The target was a bacterial histidyl-tRNA synthetase, the enzyme that attaches histidine to its tRNA; the sequence used may represent a single domain. The site combined a largely nonpolar helical face with neighboring strand and loop residues.

Target sequence: MASQQFEPPSGTRDFLAGDLRQRERVFAAAREVFERYGFEPLQTPAFERLETLTGKYGDEGDKLIFKILRRGEREATGEADLALRYDLTVPLARVVANHGSRLPTPYKRYAIGPVWRADRPGRGRFREFTLLAGSDGNQSPHVDSGFWPYREIPGP

Starting nanobody (VHH) sequence: QVQLVESGGGSVQAGGSLRLSCAASGVTDSILVMGWFRQAPGKQREFVAAIFLFAGFPYYADSVKGRFTITRDNAKNTMYLQMDSLKPEDTAVYYCNAIALDYDYKLRDYWGQGTQVTVSS

In silico complex, binder last:
């Protein structure tokens, strides 16, 4: 008997063992393909500074950022200085800017991980979902036009 | 099981263009990557271009960047290679390749029979 008080927040899912094992096998295949082509793994934090994300996704995209409320004396103001990452592209640009010339040239990398968007949930539309992304552009720190977030891999 | 059929090969003068097609059939929703390789006489097969379907981006060998464009028509399960500014060194048999997630969640390569591209000076 499922009650709404025990369900995860709207637009999110629990993945139990069977579904999770199937998902993990597909992710492993994607990693193997990326590695075969010489791409290196990249992992970035689940949340970023709000200023890093703001202005990167247009007016509509910025409205869909999940903000994290400040703690301490600023908590009552409703202010946020952190937010959940919206894609894997902006964090990549930050990594390139932060590490600069210490990265290989070309910097071929892939990332697999959850992103969060405050869309209205619906059939096949989630607020938390996994992207699989790759890029081979590291000649300047910016979003590569060939970097397309992959939507959630369909299950059986 | 995935079957690949190439088409669009032929002869062209240097500087010209050709468009290759690769039609995929069978269990096509398991394909993770589609791509092109080529083999010139007396040389090993070399990578040309691929499109990572699960990540939605194309990837090119340095020798063809800016001249070749790989695209896919999902509705037709067909991949295309637009080859512009062709050079004699592009002369080769071009092979379509697909990497698919097999029944047991292992990767398997599938290859077409090849199509000849000849670029004369």
């Amino acid at each position: 008997m499922a009650s709404q008080q025990f369900e995860p927040p709207s637009g999110t899912r629990d993945f139990l063992a069977g579904d999770l094992r199937q998902r993990e096998r597909v992710f492993a295949a994607a990693r193997e393909v990326f590695e075969r082509y010489g791409f290196e793994p990249l992992q970035t934090p689940a949340f970023e500074r709000l200023e890093t994300l703001t202005g990167k996704y247009g007016d509509e995209g910025d409205k869909l950022i999940f903000k994290i409320l400040r703690r301490g004396e600023r908590e009552a103001t409703g202010e946020a200085d952190l937010a959940l990452r919206y894609d894997l592209t902006v964090p990549l640009a930050r990594v390139v800017a932060n590490h600069g010339s210490r990265l290989p040239t070309p910097y071929k990398r892939y990332a697999i991980g959850p992103v969060w968007r405050a869309d209205r949930p619906g059939r096949g539309r989630f607020r938390e979902f996994t992207l699989l992304a790759g890029s081979d552009g590291n000649q300047s720190p910016h979003v590569d036009s060939g970097f397309w977030p992959y939507r959630e891999i369909p299950g059986p | 099981q995935v079957q690949l059929v190439e088409s669009g090969g032929g002869s062209v003068q240097a500087g010209g263009s050709l468009r290759l097609s690769c039609a995929a059939s069978g269990v096509t929703d398991s394909i993770l990557v589609m791509g092109w390789f080529r083999q010139a006489p007396g040389k090993q097969r070399e990578f040309v271009a691929a499109i990572f379907l699960f990540a939605g981006f194309p990837y090119y060998a340095d020798s063809v960047k800016g001249r070749f464009t790989i695209t896919r028509d999902n509705a037709k399960n067909t991949m295309y290679l637009q080859m512009d500014s062709l050079k004699p060194e592009d002369t080769a048999v071009y092979y379509c390749n697909a990497i698919a997630l097999d029944y047991d969640y292992k990767l398997r390569d599938y290859w077409g029979q090849g199509t000849q591209v000849t670029v004369s000076s």

Numbering is sequential along each chain and follows no antibody scheme. All structures and binding outcomes were computed predictions, and none was measured.

## Mutant 1

The binder received V33W and Y59F. Its V33, in CDR1, had rested against the target's own V33, while Y59, in CDR2, had contacted target Y37, F39, K108 and D136 and hydrogen-bonded to K108. With both edits in place, predicted binding was far weaker than for the starting sequence, which remained the working design. No reliable pose emerged. Tryptophan may have crowded the helix, and phenylalanine lacks tyrosine's hydrogen-bonding hydroxyl, but the two effects could not be separated.

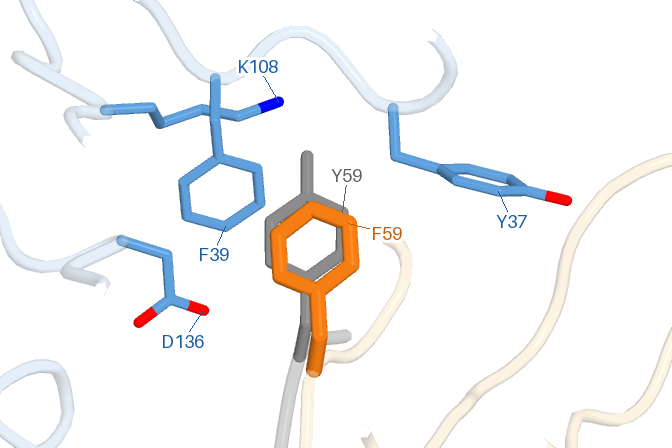
Binder edit Y59F, with the old side chain in gray, the new one in orange, and target Y37, F39, K108 and D136 in blue. Dashes in these pictures mark polar contacts in a single prediction; the discussion ignores those that don't recur across predictions.

## Mutant 2

The edits were F52I, F54Y and I99S. In CDR2, F52 had lain against target V33, F34, Y37 and F39, and F54 against target A30, V33, F34 and L132. I99, in CDR3, had only grazed target V33, R36 and Y37. The predicted consequence was that binding worsened greatly. In a shifted pose, I52 met target V33, F34 and W148, Y54 moved to target W148, P149 and Y150, and S99 hydrogen-bonded to target R36. Binder Y59 lost target D136. The new contacts apparently could not compensate for displacing CDR2 from its nonpolar patch.

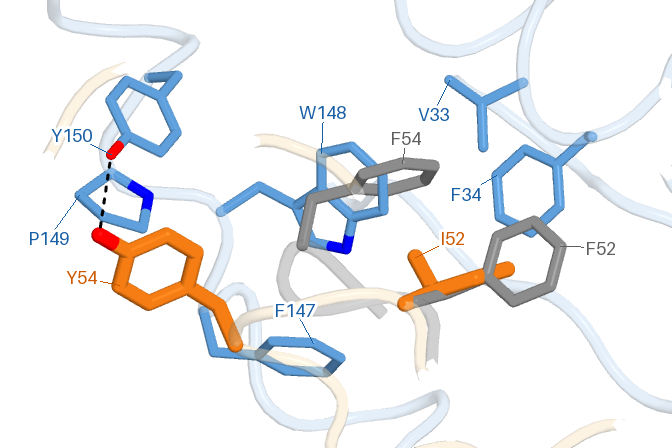
F54Y and F52I near target V33, F34, W148 and Y150, with the old binder laid onto the new pose.

## Mutant 3

F52I was combined with G56M and F57S, all in CDR2. F52 had covered target V33, F34, Y37 and F39, G56 had brushed target W148, and F57 had leaned on target F39 and G134. Carrying these edits, the binder was predicted to bind far worse than the working design. The pose moved: I52 kept only target Y37, M56 reached target H142 and V143, and S57 found no stable partner. Binder V33 gained target Y37, but F54 lost target V33, and Y59 lost target F39 and D136. Removing two aromatic rings probably undermined the packing around target F39.

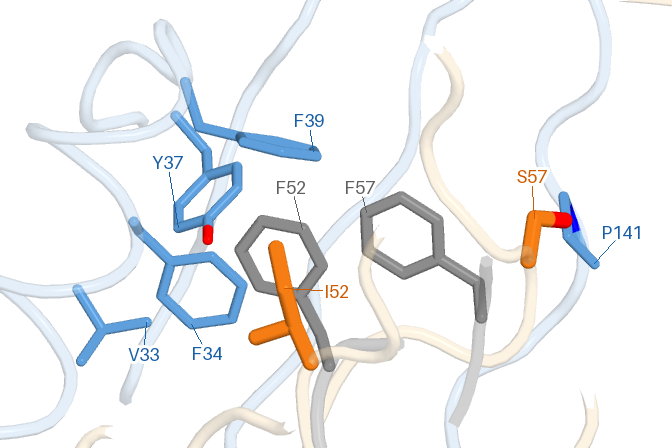
F57S and F52I near target V33, F34, Y37 and F39, with the old binder laid onto the new pose.

## Mutant 4

This mutant carried L32M, G56N and R108N. L32, in CDR1, had touched target A29, G56 had skimmed target W148, and R108, in CDR3, had made no lasting contact. The edits probably left the binder gripping more tightly, according to the prediction, and all three entered the working design. M32 spanned target A29 and A30, N56 lay at the fringe of target H142, V143 and S145, and N108 stayed unengaged. Flexible methionine may have fitted the flat alanine surface better than branched leucine, although its contribution was not isolated.

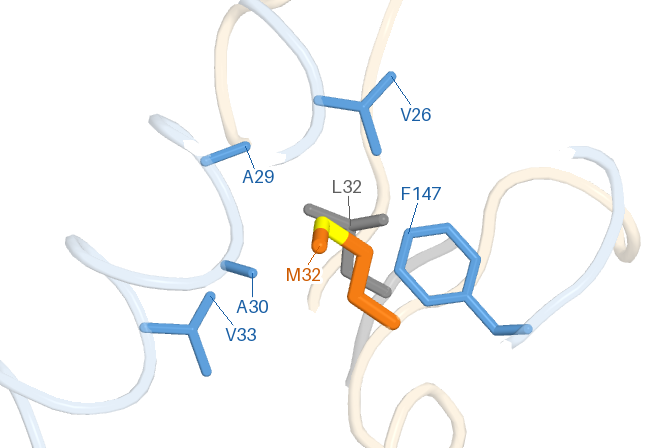
L32M beside target V26, A29, A30 and V33.

## Mutant 5

L53F and Y59R were made in CDR2. L53 had lacked a steady partner, whereas Y59 had sat among target Y37, F39, K108 and D136. It seemed that the pair left predicted affinity far lower, and neither edit was kept. The binder could not be placed with confidence. Arginine would have replaced an aromatic ring with a positive charge near target K108, a plausible cost, though the larger side chain at 53 may also have mattered.

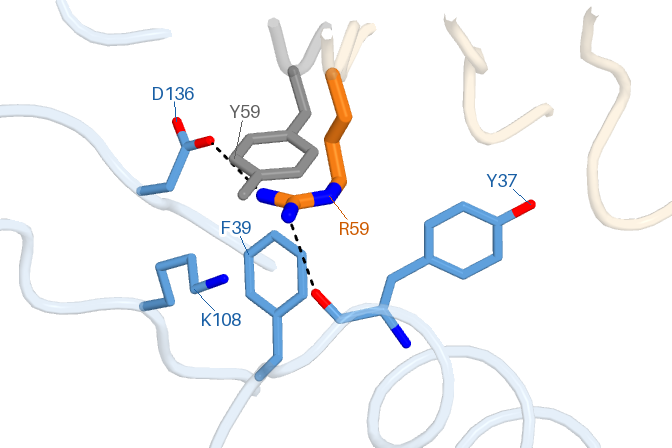
Y59R with target Y37, F39, K108 and D136.

## Mutant 6

The edits were F52S, F54D and Y105S. The two phenylalanines had shared target V33 and F34, and Y105, in CDR3, had lain along target R25 and V26. The computed effect on binding was strongly unfavorable. There was no dependable pose to inspect. Small polar side chains presumably could not cover the same surface as three rings, and aspartate would be costly to bury near target F34 and L132.

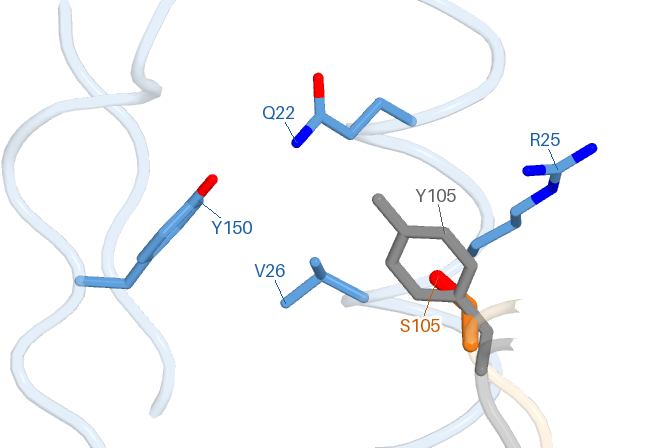
Y105S with target Q22, R25, V26 and Y150.

## Mutant 7

L53I and F54I changed adjacent CDR2 residues. L53 had made no consistent contact, while F54 had pressed on target A30, V33, F34 and L132. With the two isoleucines in place, predicted binding was stronger, and this mutant became the working design. I53 remained unengaged, and I54 kept target A30 and L132. Elsewhere, binder M32 gained target V33, binder V33 gained target Y37, and binder A55 gained target L132. A more compact hydrophobic residue at 54 may have let its neighbors settle closer, with I53 possibly helping to shape the loop.

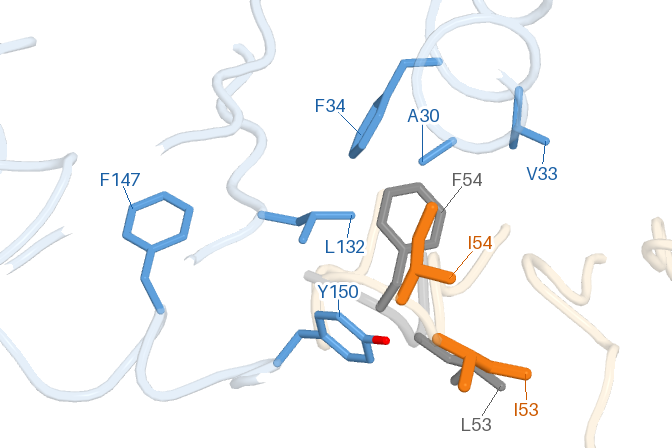
F54I and L53I with target A30, V33, F34 and L132.

## Mutant 8

I54Y, F57T and I99W were introduced together. I54 had touched target A30 and L132, F57 had covered target F39, G134 and S135, and I99 had only just reached target V33, R36 and Y37. Carrying these edits, the binder was expected to bind far worse than the working design. No convincing pose was obtained. Added bulk at 54 and 99 may have prevented close approach, while threonine offered little to replace the ring at 57.

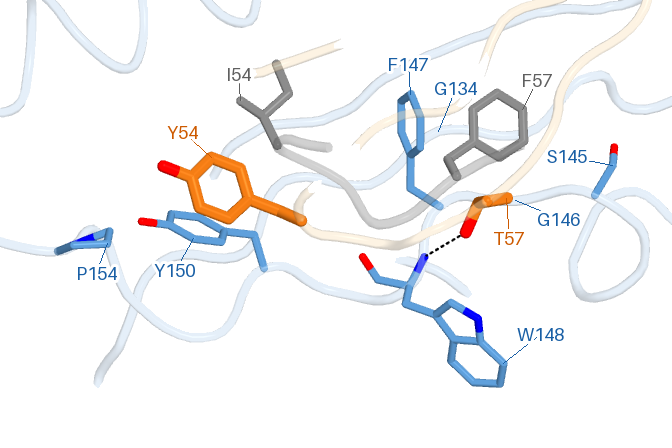
F57T and I54Y with target G134, F147, W148 and Y150.

## Mutant 9

Y59N and Y105I replaced two tyrosines. Y59 had contacted target Y37, F39, K108 and D136, with a hydrogen bond to K108. Y105 had rested on target R25 and V26, with a hydrogen bond to target Q22. The pair probably left the modelled binder holding less tightly, and it was not retained. N59 kept only target F39, and I105 kept target R25 and V26 without the bond to Q22. Binder M32 also lost target V33, and L101 lost target V26 and A29. Both the missing hydrogen bonds and the looser helix packing may have contributed.

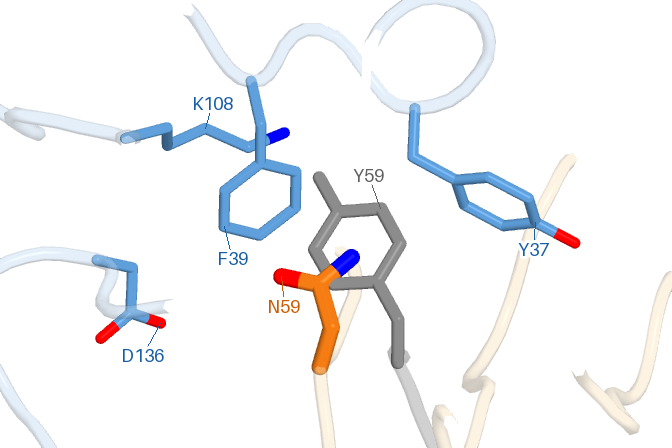
Y59N with target Y37, F39, K108 and D136.

## Mutant 10

The edits were F57Y, Y59I and L107N. F57 and Y59 had both bordered target F39, and L107, in CDR3, had lain across target A29, E32, V33 and R36. It appeared that these changes left computed affinity much lower. No trustworthy pose resulted. Asparagine was probably a poor substitute for leucine on the helix, and isoleucine supplied neither the ring nor the hydroxyl of Y59. The effect of F57Y itself remained unknown.

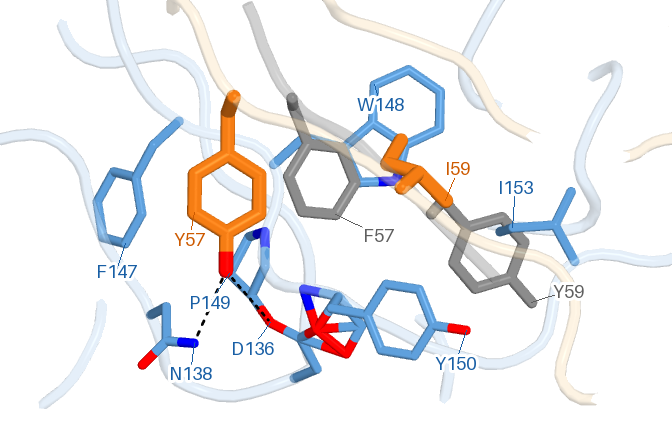
F57Y and Y59I with target D136, N138, F147 and W148.

## Mutant 11

L101I, Y103S and D104N all fell in CDR3. L101 had contacted target V26 and A29, while the other two residues had no regular partners. The predicted effect on binding was favorable, and all three edits joined the working design. I101 touched the same two target residues, and S103 and N104 stayed uninvolved, so these contacts did not explain the gain.

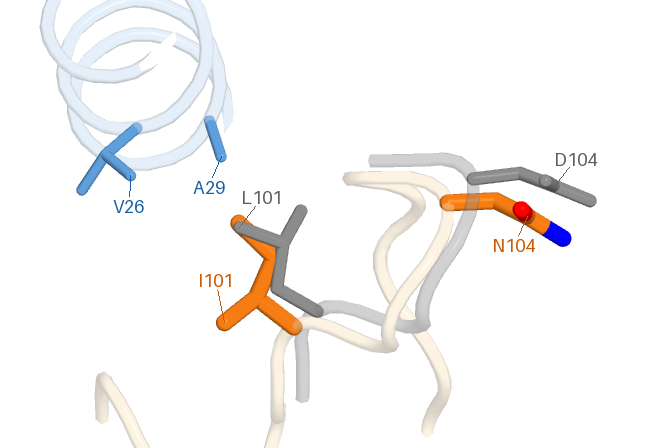
L101I and D104N with target V26 and A29.

## Mutant 12

The binder received V33A and Y59G. Its V33 had met target V33 and Y37, and Y59 had bridged target Y37, F39, K108 and D136. With these edits in place, predicted binding was far weaker than for the working design. The pose changed, leaving A33 in marginal contact with target V33 and Y37, and G59 with target F39 and D136. Binder I54 lost target F34 and A55 lost target A133, contacts the working design had by then acquired. Shortening both side chains likely removed support around target Y37.

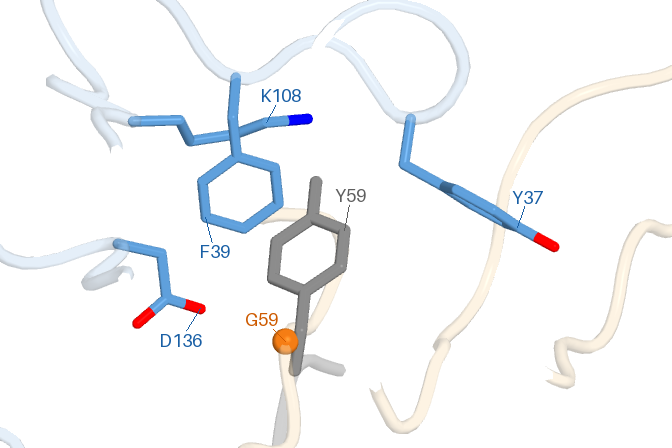
Y59G with target Y37, F39, K108 and D136.

## Mutant 13

I54L was paired with Y59N. I54 had nestled against target A30, F34 and L132, and Y59 against target Y37, F39, K108 and D136. The computed consequence was that binding worsened sharply. L54 touched target W148 instead, N59 again kept only target F39, and binder A55 lost target F34 and A133. The drop exceeded that of mutant 9, which shared Y59N, suggesting that side-chain shape at 54 mattered. However, the two mutants also differed elsewhere.

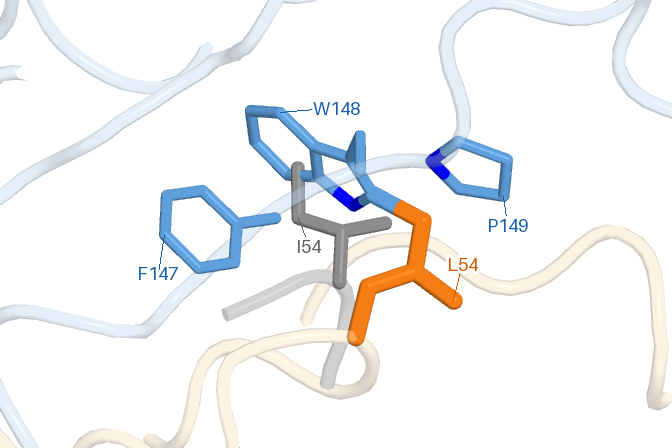
I54L near target F147, W148 and P149, with the old binder laid onto the new pose.

## Mutant 14

F52V, I54V and P58A were made in CDR2. F52 had engaged target V33, F34, Y37 and F39, and I54 target A30, F34 and L132; P58 had no persistent contact. Carrying these edits, the binder was predicted to bind far worse than the working design. Its placement was uncertain. The valines, though hydrophobic, may have been too short to fill the space around target F34, and losing proline may have loosened the loop.

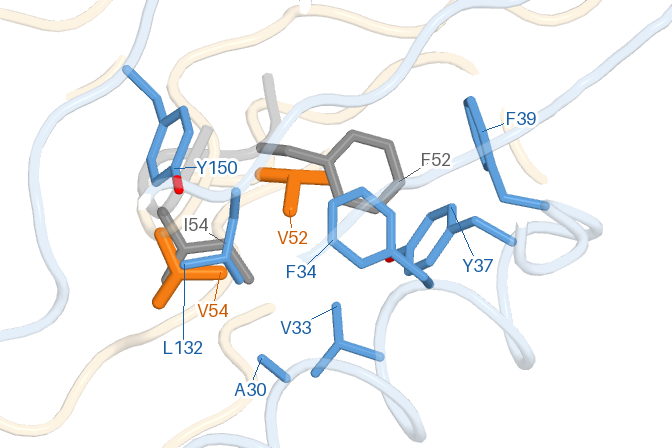
I54V and F52V with target A30, V33, F34, Y37, F39 and L132.

## Mutant 15

The edits were F52D, F57I and Y59W. All three old residues had touched target F39, with F52 and Y59 also sharing target Y37. In the prediction, the changes probably left the binder attached far less tightly, and none was kept. No pose could be assigned reliably. Aspartate would have brought charge into an aromatic cluster, while isoleucine and tryptophan may have fitted poorly in place of the original rings.

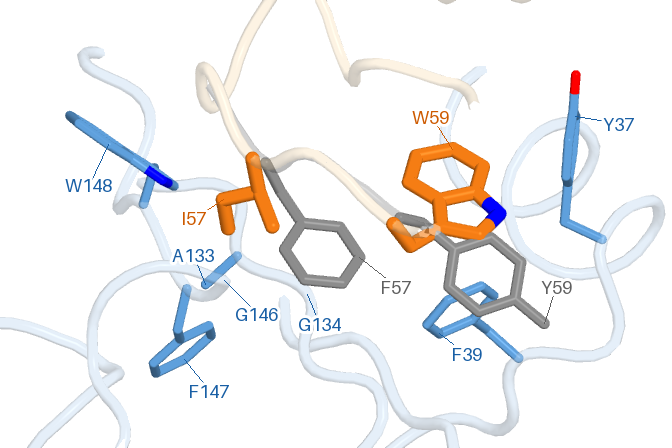
Y59W and F57I near target Y37, F39, A133 and G134, with the mutant laid onto the earlier design's pose.

## The resulting design

The best design was mutant 11, which had accumulated L32M, L53I, F54I, G56N, L101I, Y103S, D104N and R108N. It was predicted to bind far better than the starting nanobody, through a confidently modelled interface.

Final sequence: QVQLVESGGGSVQAGGSLRLSCAASGVTDSIMVMGWFRQAPGKQREFVAAIFIIANFPYYADSVKGRFTITRDNAKNTMYLQMDSLKPEDTAVYYCNAIAIDSNYKLNDYWGQGTQVTVSS

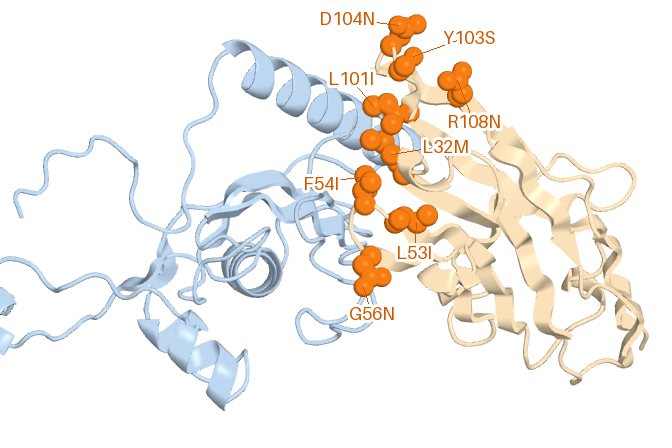
The whole final complex, with the target in pale blue, the binder in pale orange, and side chains that differ from the start as orange spheres.

The predictions favored an aromatic core in CDR2: F52 against target V33, F34, Y37 and F39, F57 against target F39, G134 and S135, and Y59 beside target Y37 and F39 with its hydrogen bond to target K108. Every mutant that altered one of these three fared worse, although each carried several edits. Next to this core, the favored design placed isoleucine at 54 and alanine at 55 against target F34 and L132.

Along the target helix, the predictions favored nonpolar binder side chains of moderate size at M32, V33, I101 and L107, with Y105 reaching target Q22, R25 and V26. Binder F47 and A50 flanked target Y37, and salt bridges joined binder D109 to target R36 and binder K65 to target D136; none of these four binder positions was varied. The changes to avoid, as far as the combined edits showed, were removing the core rings, bringing charge onto the nonpolar patch, and greatly enlarging or shrinking closely packed residues. Predicted gains came from designs that kept the core intact and paired hydrophobic exchanges around it with edits at positions making little or no contact.